# Varying a nanobody against a bacterial ribosomal-protein-alanine N-acetyltransferase

Here is our target, a bacterial ribosomal-protein-alanine N-acetyltransferase: MSEESWGEPTPGAFGQGLTVRRARPEDLDAIMAVETRAHHHPWQRESFAREFTLEWSRIWVVCADDEIAGFLAFWRVLDELHILDVAVHPDFQRRGIARALLQMLLALGQAHEVVAVLLEVRVSNAPALGLYKSLGFKRMGRRKRYYEDGEDAWVMCAELG

And here is the nanobody we start from: EVQLVESGGGLVQPGRSLTLSCAASGFSILRYAMGWYRQAPGKQRELVAAILGDSTNYADSVKGRFTISRDNAKNSIYLQMNSLRPEDTALYYCARIGPNPNYPDYDYWGQGTQVTVSS

Modelled complex:
Amino acid sequence: MSEESWGEPTPGAFGQGLTVRRARPEDLDAIMAVETRAHHHPWQRESFAREFTLEWSRIWVVCADDEIAGFLAFWRVLDELHILDVAVHPDFQRRGIARALLQMLLALGQAHEVVAVLLEVRVSNAPALGLYKSLGFKRMGRRKRYYEDGEDAWVMCAELG
Amino acid sequence: EVQLVESGGGLVQPGRSLTLSCAASGFSILRYAMGWYRQAPGKQRELVAAILGDSTNYADSVKGRFTISRDNAKNSIYLQMNSLRPEDTALYYCARIGPNPNYPDYDYWGQGTQVTVSS
């Protein structure tokens, strides 16, 4: 089974004026710009750089012309997909970008016999919880003091059938 | 209660081989990315080799000479190091490579085992 063929986003336009592709190492600065603007506790640049060296890791970027508007990072772990991070630049929010990225990932999982998509999310992140629930994610557990500042995480799962 | 215990380091002559072992306890390695880091004196720690499932990755400096493998039944990973060179001298750490840098044990590793390649 070729690992190279999995994890490519579906060809075609994301919506009018937006495209999606697999991220490349030269996207790193733009990914960091989105990450820093989108998250209160952003990843360090070195953490994203390492993802490009791992065969099981994928980052998808959504482009508006030459700008990166958002991204989704995930791992394939056996027959599961693990969402690591999703971010949309504030200038591109409220256009359904995060929802569409997540829908594409769910479709990828179905096409590759993935049985579940999993994530952790801060218990306080009501907007993200609402989005994930609307896409079929259900809470499966709670990890106490999961985050560096001591906040708990919900573990959420979308089963694929 | 997660523990990673490295063994197999030592002093070897250039051109020789060495096998490092890492026994993991407190979790199953099956669903985790595992790897080997090394740190030479005065240098930054670098990822040497990593494995998740059947997928492996190597630093360019060790490709063709080093092989990472795993044994799920023994909950262990290994690093076979062939054609050793003086520049491979370092403290070698077994690591559980985490996916989320905001989690406290993102890069969790043990005490390390010293490899010294000297003529």

Numbering runs sequentially along each chain, with no antibody scheme. On the target, the site includes a helix bearing S47, R50 and T53, then a loop with L54, E55 and W56. Strands supply W75, V77, H82 and L84, and further loops present H41 to W43 and R145 to E148.

Every structure and outcome you will meet is a computer prediction, with binding judged by a model's score and never measured. Each mutant is built on the best design so far, which we call the parent sequence, and compared with it.

## I97W

We begin in the binder's CDR3, where I97 only grazes the target's R50 and W75. With tryptophan here, the mutant is inferior by the score. The ring lies against target R50, L54 and W75, but binder G98 and N102 lose their backbone hydrogen bonds to R50 and E148. The added bulk probably displaces the loop.

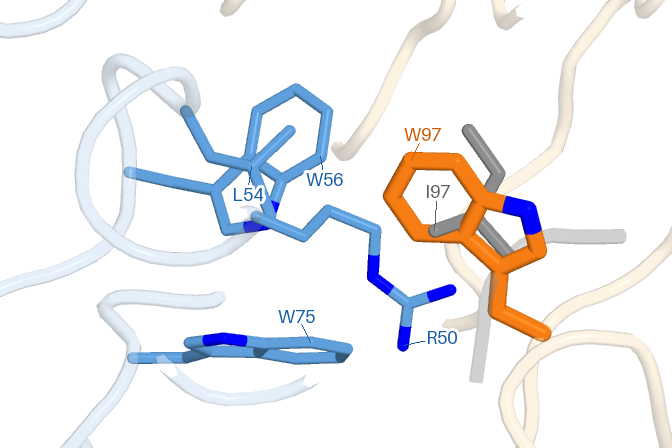
I97W beside target R50, L54, W56 and W75, with the old side chain gray, the new one orange and target residues blue. In every panel, a dashed line is a polar contact in that particular model; the description keeps to bonds found in a majority of the models.

## I97V

Now we shorten that same isoleucine, with its faint contacts to R50 and W75, to valine. This mutant is expected to be a much weaker binder. No reliable bound arrangement emerges, so contacts cannot tell us why. Since larger and smaller residues both do worse, isoleucine may fit closely at the base of CDR3.

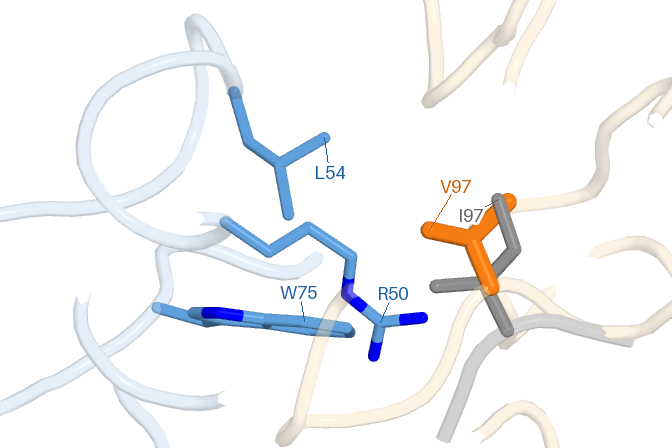
I97V laid onto the parent's pose, near target R50, L54 and W75.

## Y106N

Further along CDR3, Y106 rests against target R50 and hydrogen-bonds to it. Asparagine in its place gives an inferior score. N106 touches target Y146 instead, while binder D107 loses its salt bridge to R50 and N102 its backbone bond to E148. The tyrosine ring may hold the arginine in position for the aspartate.

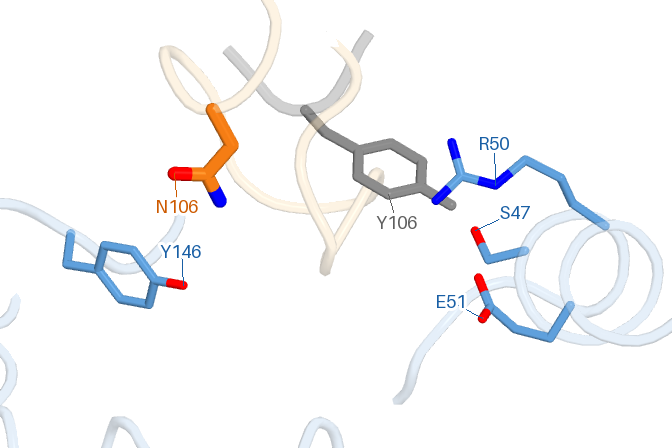
Y106N with target S47, R50, E51 and Y146.

## Y103L/D107G

Next come two CDR3 substitutions together. Y103 leans on target Y146, and D107 makes that salt bridge with R50. We expect a weaker binder from this pair. L103 reaches target Y146 and Y147, but G107 has no lasting contact, and the binder's framework Y37 loses its hydrogen bond to R50. A looser hold on the arginine is plausible, though we cannot separate the substitutions.

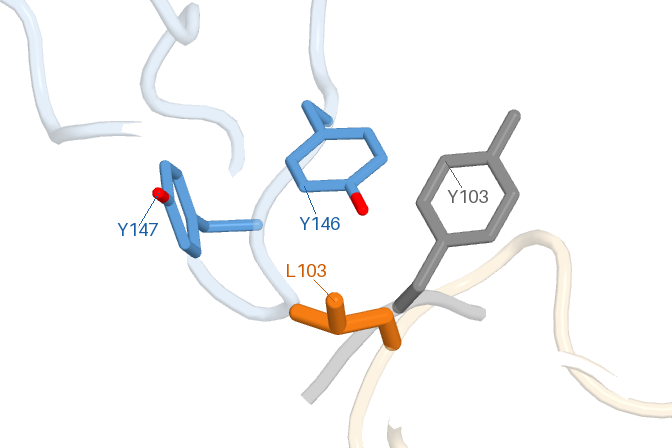
Y103L beside target Y146 and Y147.

## L52I

Let's move to CDR2, where L52 sits against target W56 and V77, and swap in its isomer. By the score, the mutant is far inferior. I52 keeps those neighbors and adds W75, yet the bond from binder Y37 to R50 disappears. Branching next to the backbone may shift how the nanobody sits, although the contacts hardly explain so large a drop.

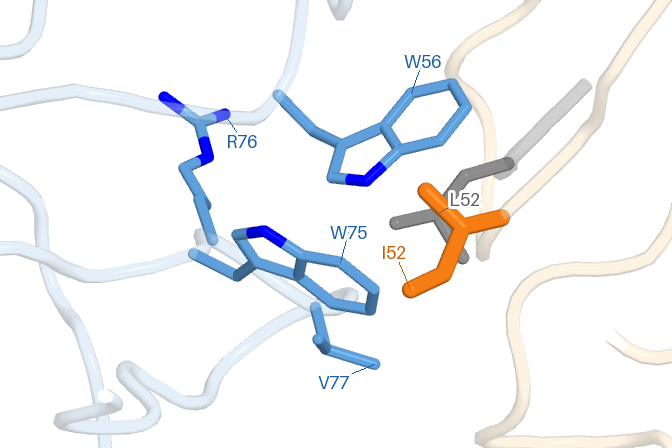
L52I among target W56, W75, R76 and V77.

## Y103S

Back in CDR3, Y103, the neighbor of target Y146, becomes serine. This mutant is superior by the score and becomes the parent sequence. S103 still touches Y146 and now hydrogen-bonds to its backbone. A short side chain with a hydroxyl seems well matched to this exposed stretch of main chain.

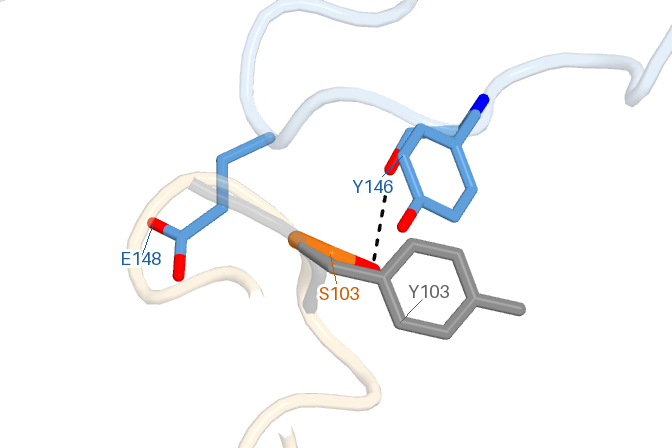
Y103S with target Y146 and E148.

## N57T/D105E

In CDR2, N57 hydrogen-bonds to the backbone of target T53 and touches L54 and E55. In CDR3, D105 has no persistent partner. With threonine and glutamate respectively, the mutant is expected to be a stronger binder, and we carry both forward. T57 bonds to the backbones of both T53 and E55, while E105 remains unengaged. The added bond is a tempting explanation, but neither substitution is tested alone here.

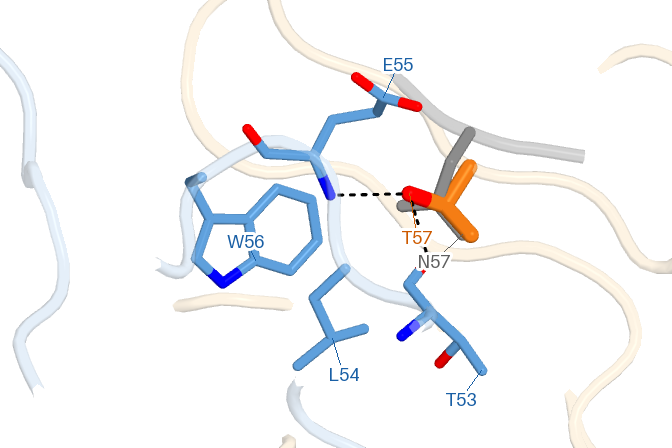
N57T alongside target T53, L54, E55 and W56.

## P101V

P101, in the middle of CDR3, nestles against target W43 and S47. Change it to valine, and the predicted binding is much weaker. V101 keeps only W43. Binder N102 loses its bonds to the backbones of H41 and E148, and Y106 its bond to R50. Proline's ring probably sets a bend that aims these neighbors at the target.

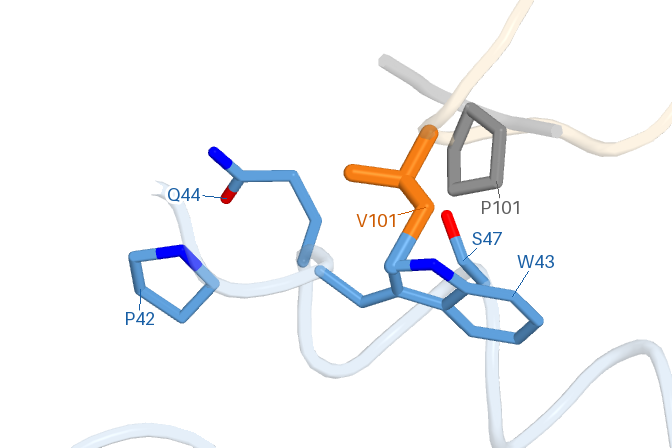
P101V near target P42, W43, Q44 and S47.

## I51F/G98W

Here we enlarge two residues. I51 in CDR2 just brushes target W56, and G98 in CDR3 bonds to R50 through its backbone. The result is far inferior by the score. F51 finds no stable contact, while W98 hydrogen-bonds to target E120 and lies against R143, Y146 and V155. Meanwhile binder Y37 and Y106 lose their bonds to R50, and T57 its bond to T53. The pair appears to gain its new contacts by unseating the nanobody.

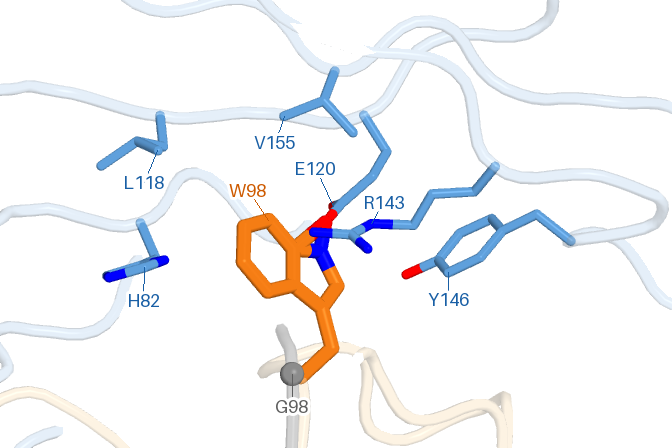
G98W, with the old binder laid onto the new pose, among target H82, L118, E120, R143, Y146 and V155.

## L52M

We return to binder L52, against target W56 and V77, and try methionine. The score is essentially unchanged, so the parent sequence stays. M52 adds contact with W75, and binder N100 gains a hydrogen bond to target Y146. Isoleucine also reaches W75, so the difference probably lies in shape: methionine, like leucine, has no branch next to the backbone.

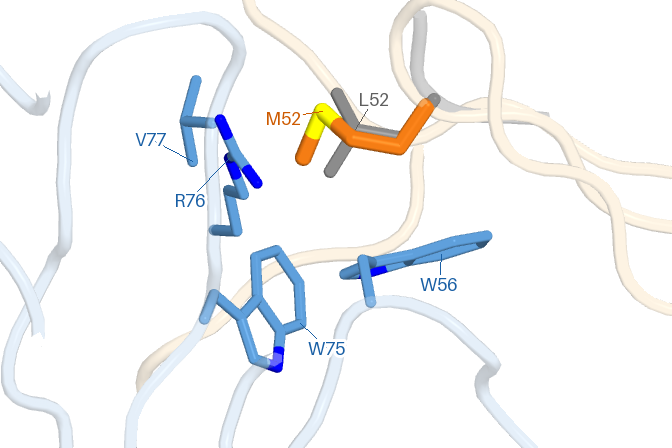
L52M among target W56, W75, R76 and V77.

## R31L/N100L

R31 in CDR1 touches target L78 and forms salt bridges with D79 and E80, while N100 in CDR3 rests on Y146. Making both leucine yields what is expected to be a much weaker binder. L31 merely skims target V77. L100 meets L84, E120 and Y146, and binder S103 loses its bond to the Y146 backbone. Lost charge pairing and a nonpolar group against a glutamate could each contribute.

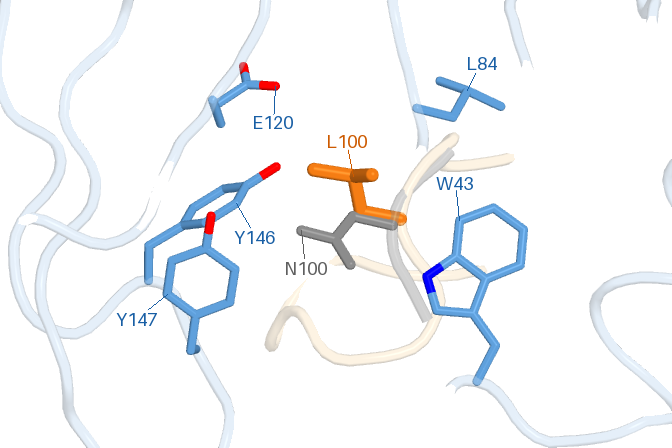
N100L with target W43, L84, E120, Y146 and Y147.

## P99M

Now take another CDR3 proline, P99, which lies on target W75 and L84. With methionine, the mutant is superior by the score and takes over as the parent sequence. M99 keeps those contacts and extends to H82, and binder I97 settles against W75. This could reflect better filling of the surface, or a backbone freed from proline's constraint.

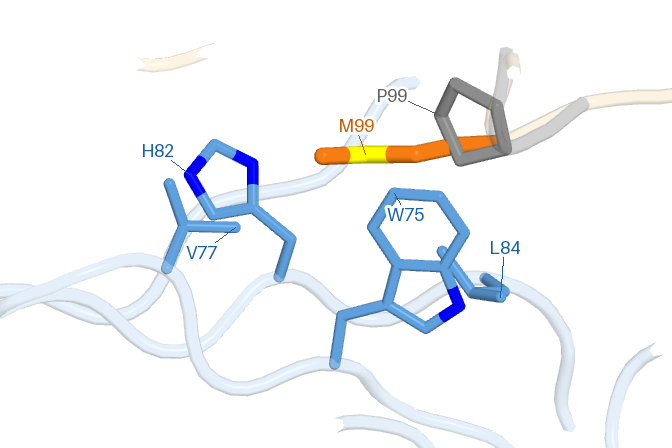
P99M against target W75, V77, H82 and L84.

## P101G/S103G

What happens with glycine at both P101, which sits on target W43 and S47, and S103, which bonds to the Y146 backbone? The mutant scores as far inferior. The glycines make only glancing contact, binder N102 loses its bonds to H41 and E148, and binder E105 comes near the like-charged E148. Binder Y106 does gain a bond to the E148 backbone, which suggests that the more flexible loop has rearranged.

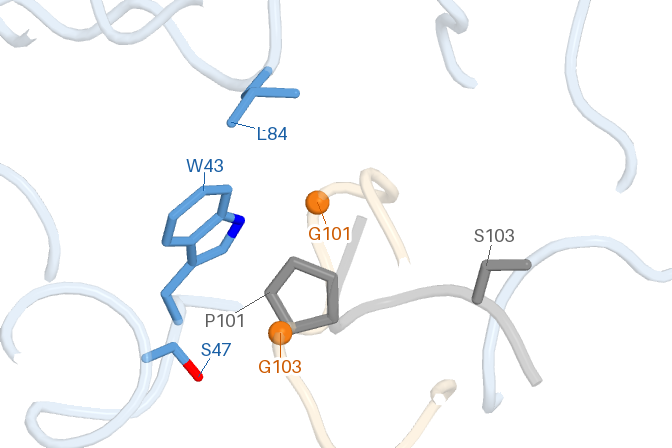
P101G/S103G, with the old binder laid onto the new pose, near target W43, S47 and L84.

## M99R/E105D

Binder M99, on target W75, H82 and L84, now becomes arginine, and the unengaged E105 returns to aspartate. Predicted binding is about level, and we keep the parent sequence. R99 touches the same residues, presumably using its hydrocarbon stem much as methionine does, and D105 still has no regular partner.

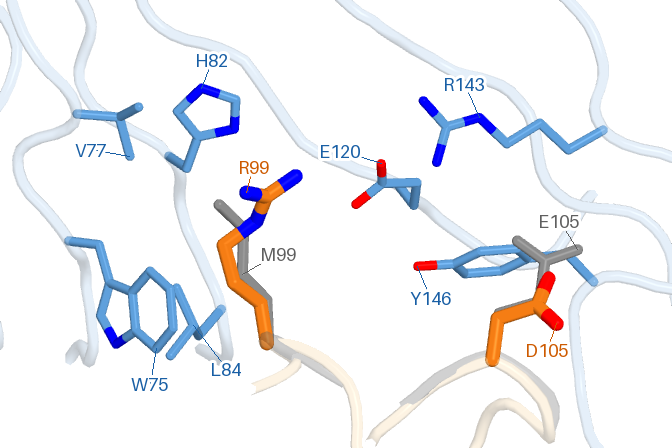
M99R/E105D with target W75, V77, H82, L84, E120, R143 and Y146.

## M99D

Suppose we replace that methionine on W75, H82 and L84 with a short, acidic aspartate. The score is again comparable, and methionine stays. D99 keeps W75 and L84 but gives up H82 and approaches the negative E120, while binder I97 leaves W75. Those lost contacts are the ones methionine brought, so its advantage may come mainly from removing proline.

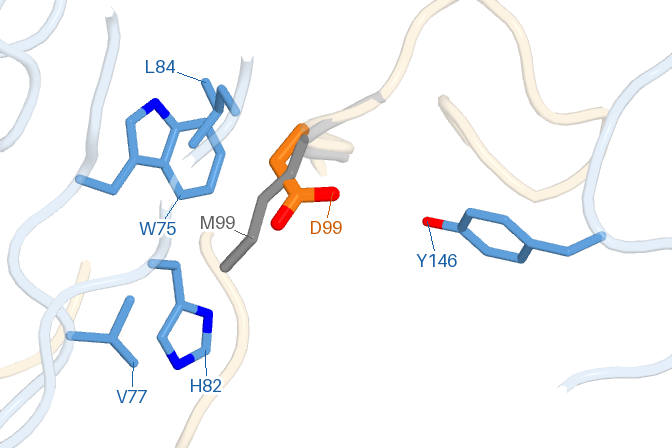
M99D near target W75, V77, H82, L84 and Y146.

## A33Y

In CDR1, A33 tucks against target W56 and W75. With tyrosine there, we expect a weaker binder. Y33 keeps both tryptophans and adds L54, but binder Y37 and G98 lose their hydrogen bonds to R50, and I97 comes away from W75. The ring probably props apart surfaces that a methyl group lets close.

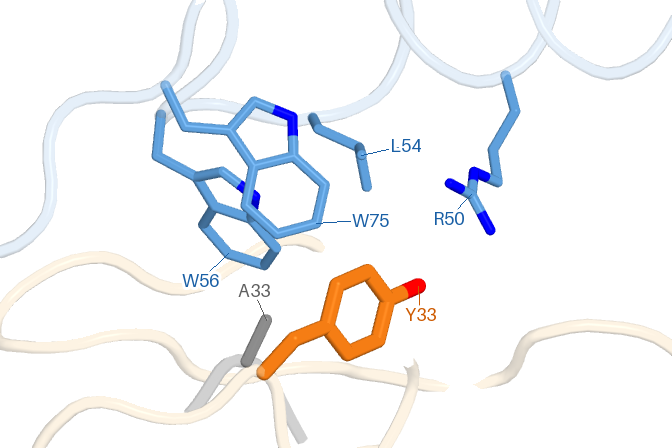
A33Y beside target R50, L54, W56 and W75.

## What this target wants from a binder

The best design of the series carries N57T/P99M/Y103S/D105E. It is far superior to the start by the score, and its interface is predicted with confidence.

Here is its sequence: EVQLVESGGGLVQPGRSLTLSCAASGFSILRYAMGWYRQAPGKQRELVAAILGDSTTYADSVKGRFTISRDNAKNSIYLQMNSLRPEDTALYYCARIGMNPNSPEYDYWGQGTQVTVSS

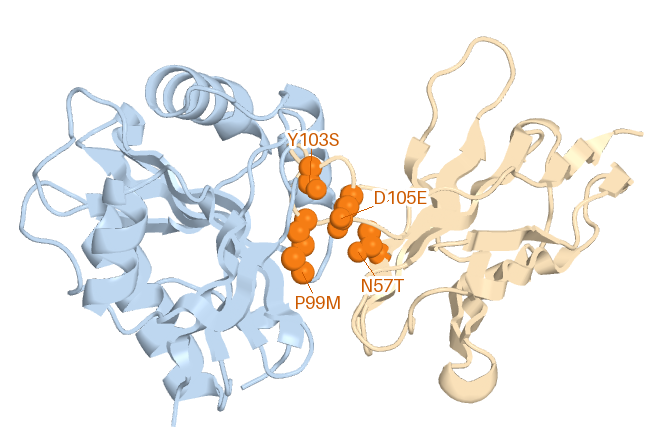
The final complex, with the target pale blue, the binder pale orange and side chains that differ from the start as orange spheres.

So what do the predictions favor? First, they favor surrounding target R50 with hydrogen bonds from binder Y37, Y106 and the G98 backbone, plus the negative charge of D107. Around target W56 and W75, they favor closely fitted nonpolar residues: alanine at binder position 33, leucine or methionine at 52, and isoleucine at 97.

They also favor small polar side chains that reach the target's backbone, as binder T57, N102 and S103 do, with proline at 101 apparently shaping CDR3. Binder R31 is worth keeping opposite target D79 and E80, though its evidence comes from a double mutant. Position 99 is permissive, with methionine preferred to proline and either charge tolerated.

Finally, the predictions warn against bulky aromatics at 33 and 97, and possibly 98, against valine at 97 or isoleucine at 52, and against giving up P101. Extra contact with this target tends to score poorly when it costs the hydrogen bonds around R50.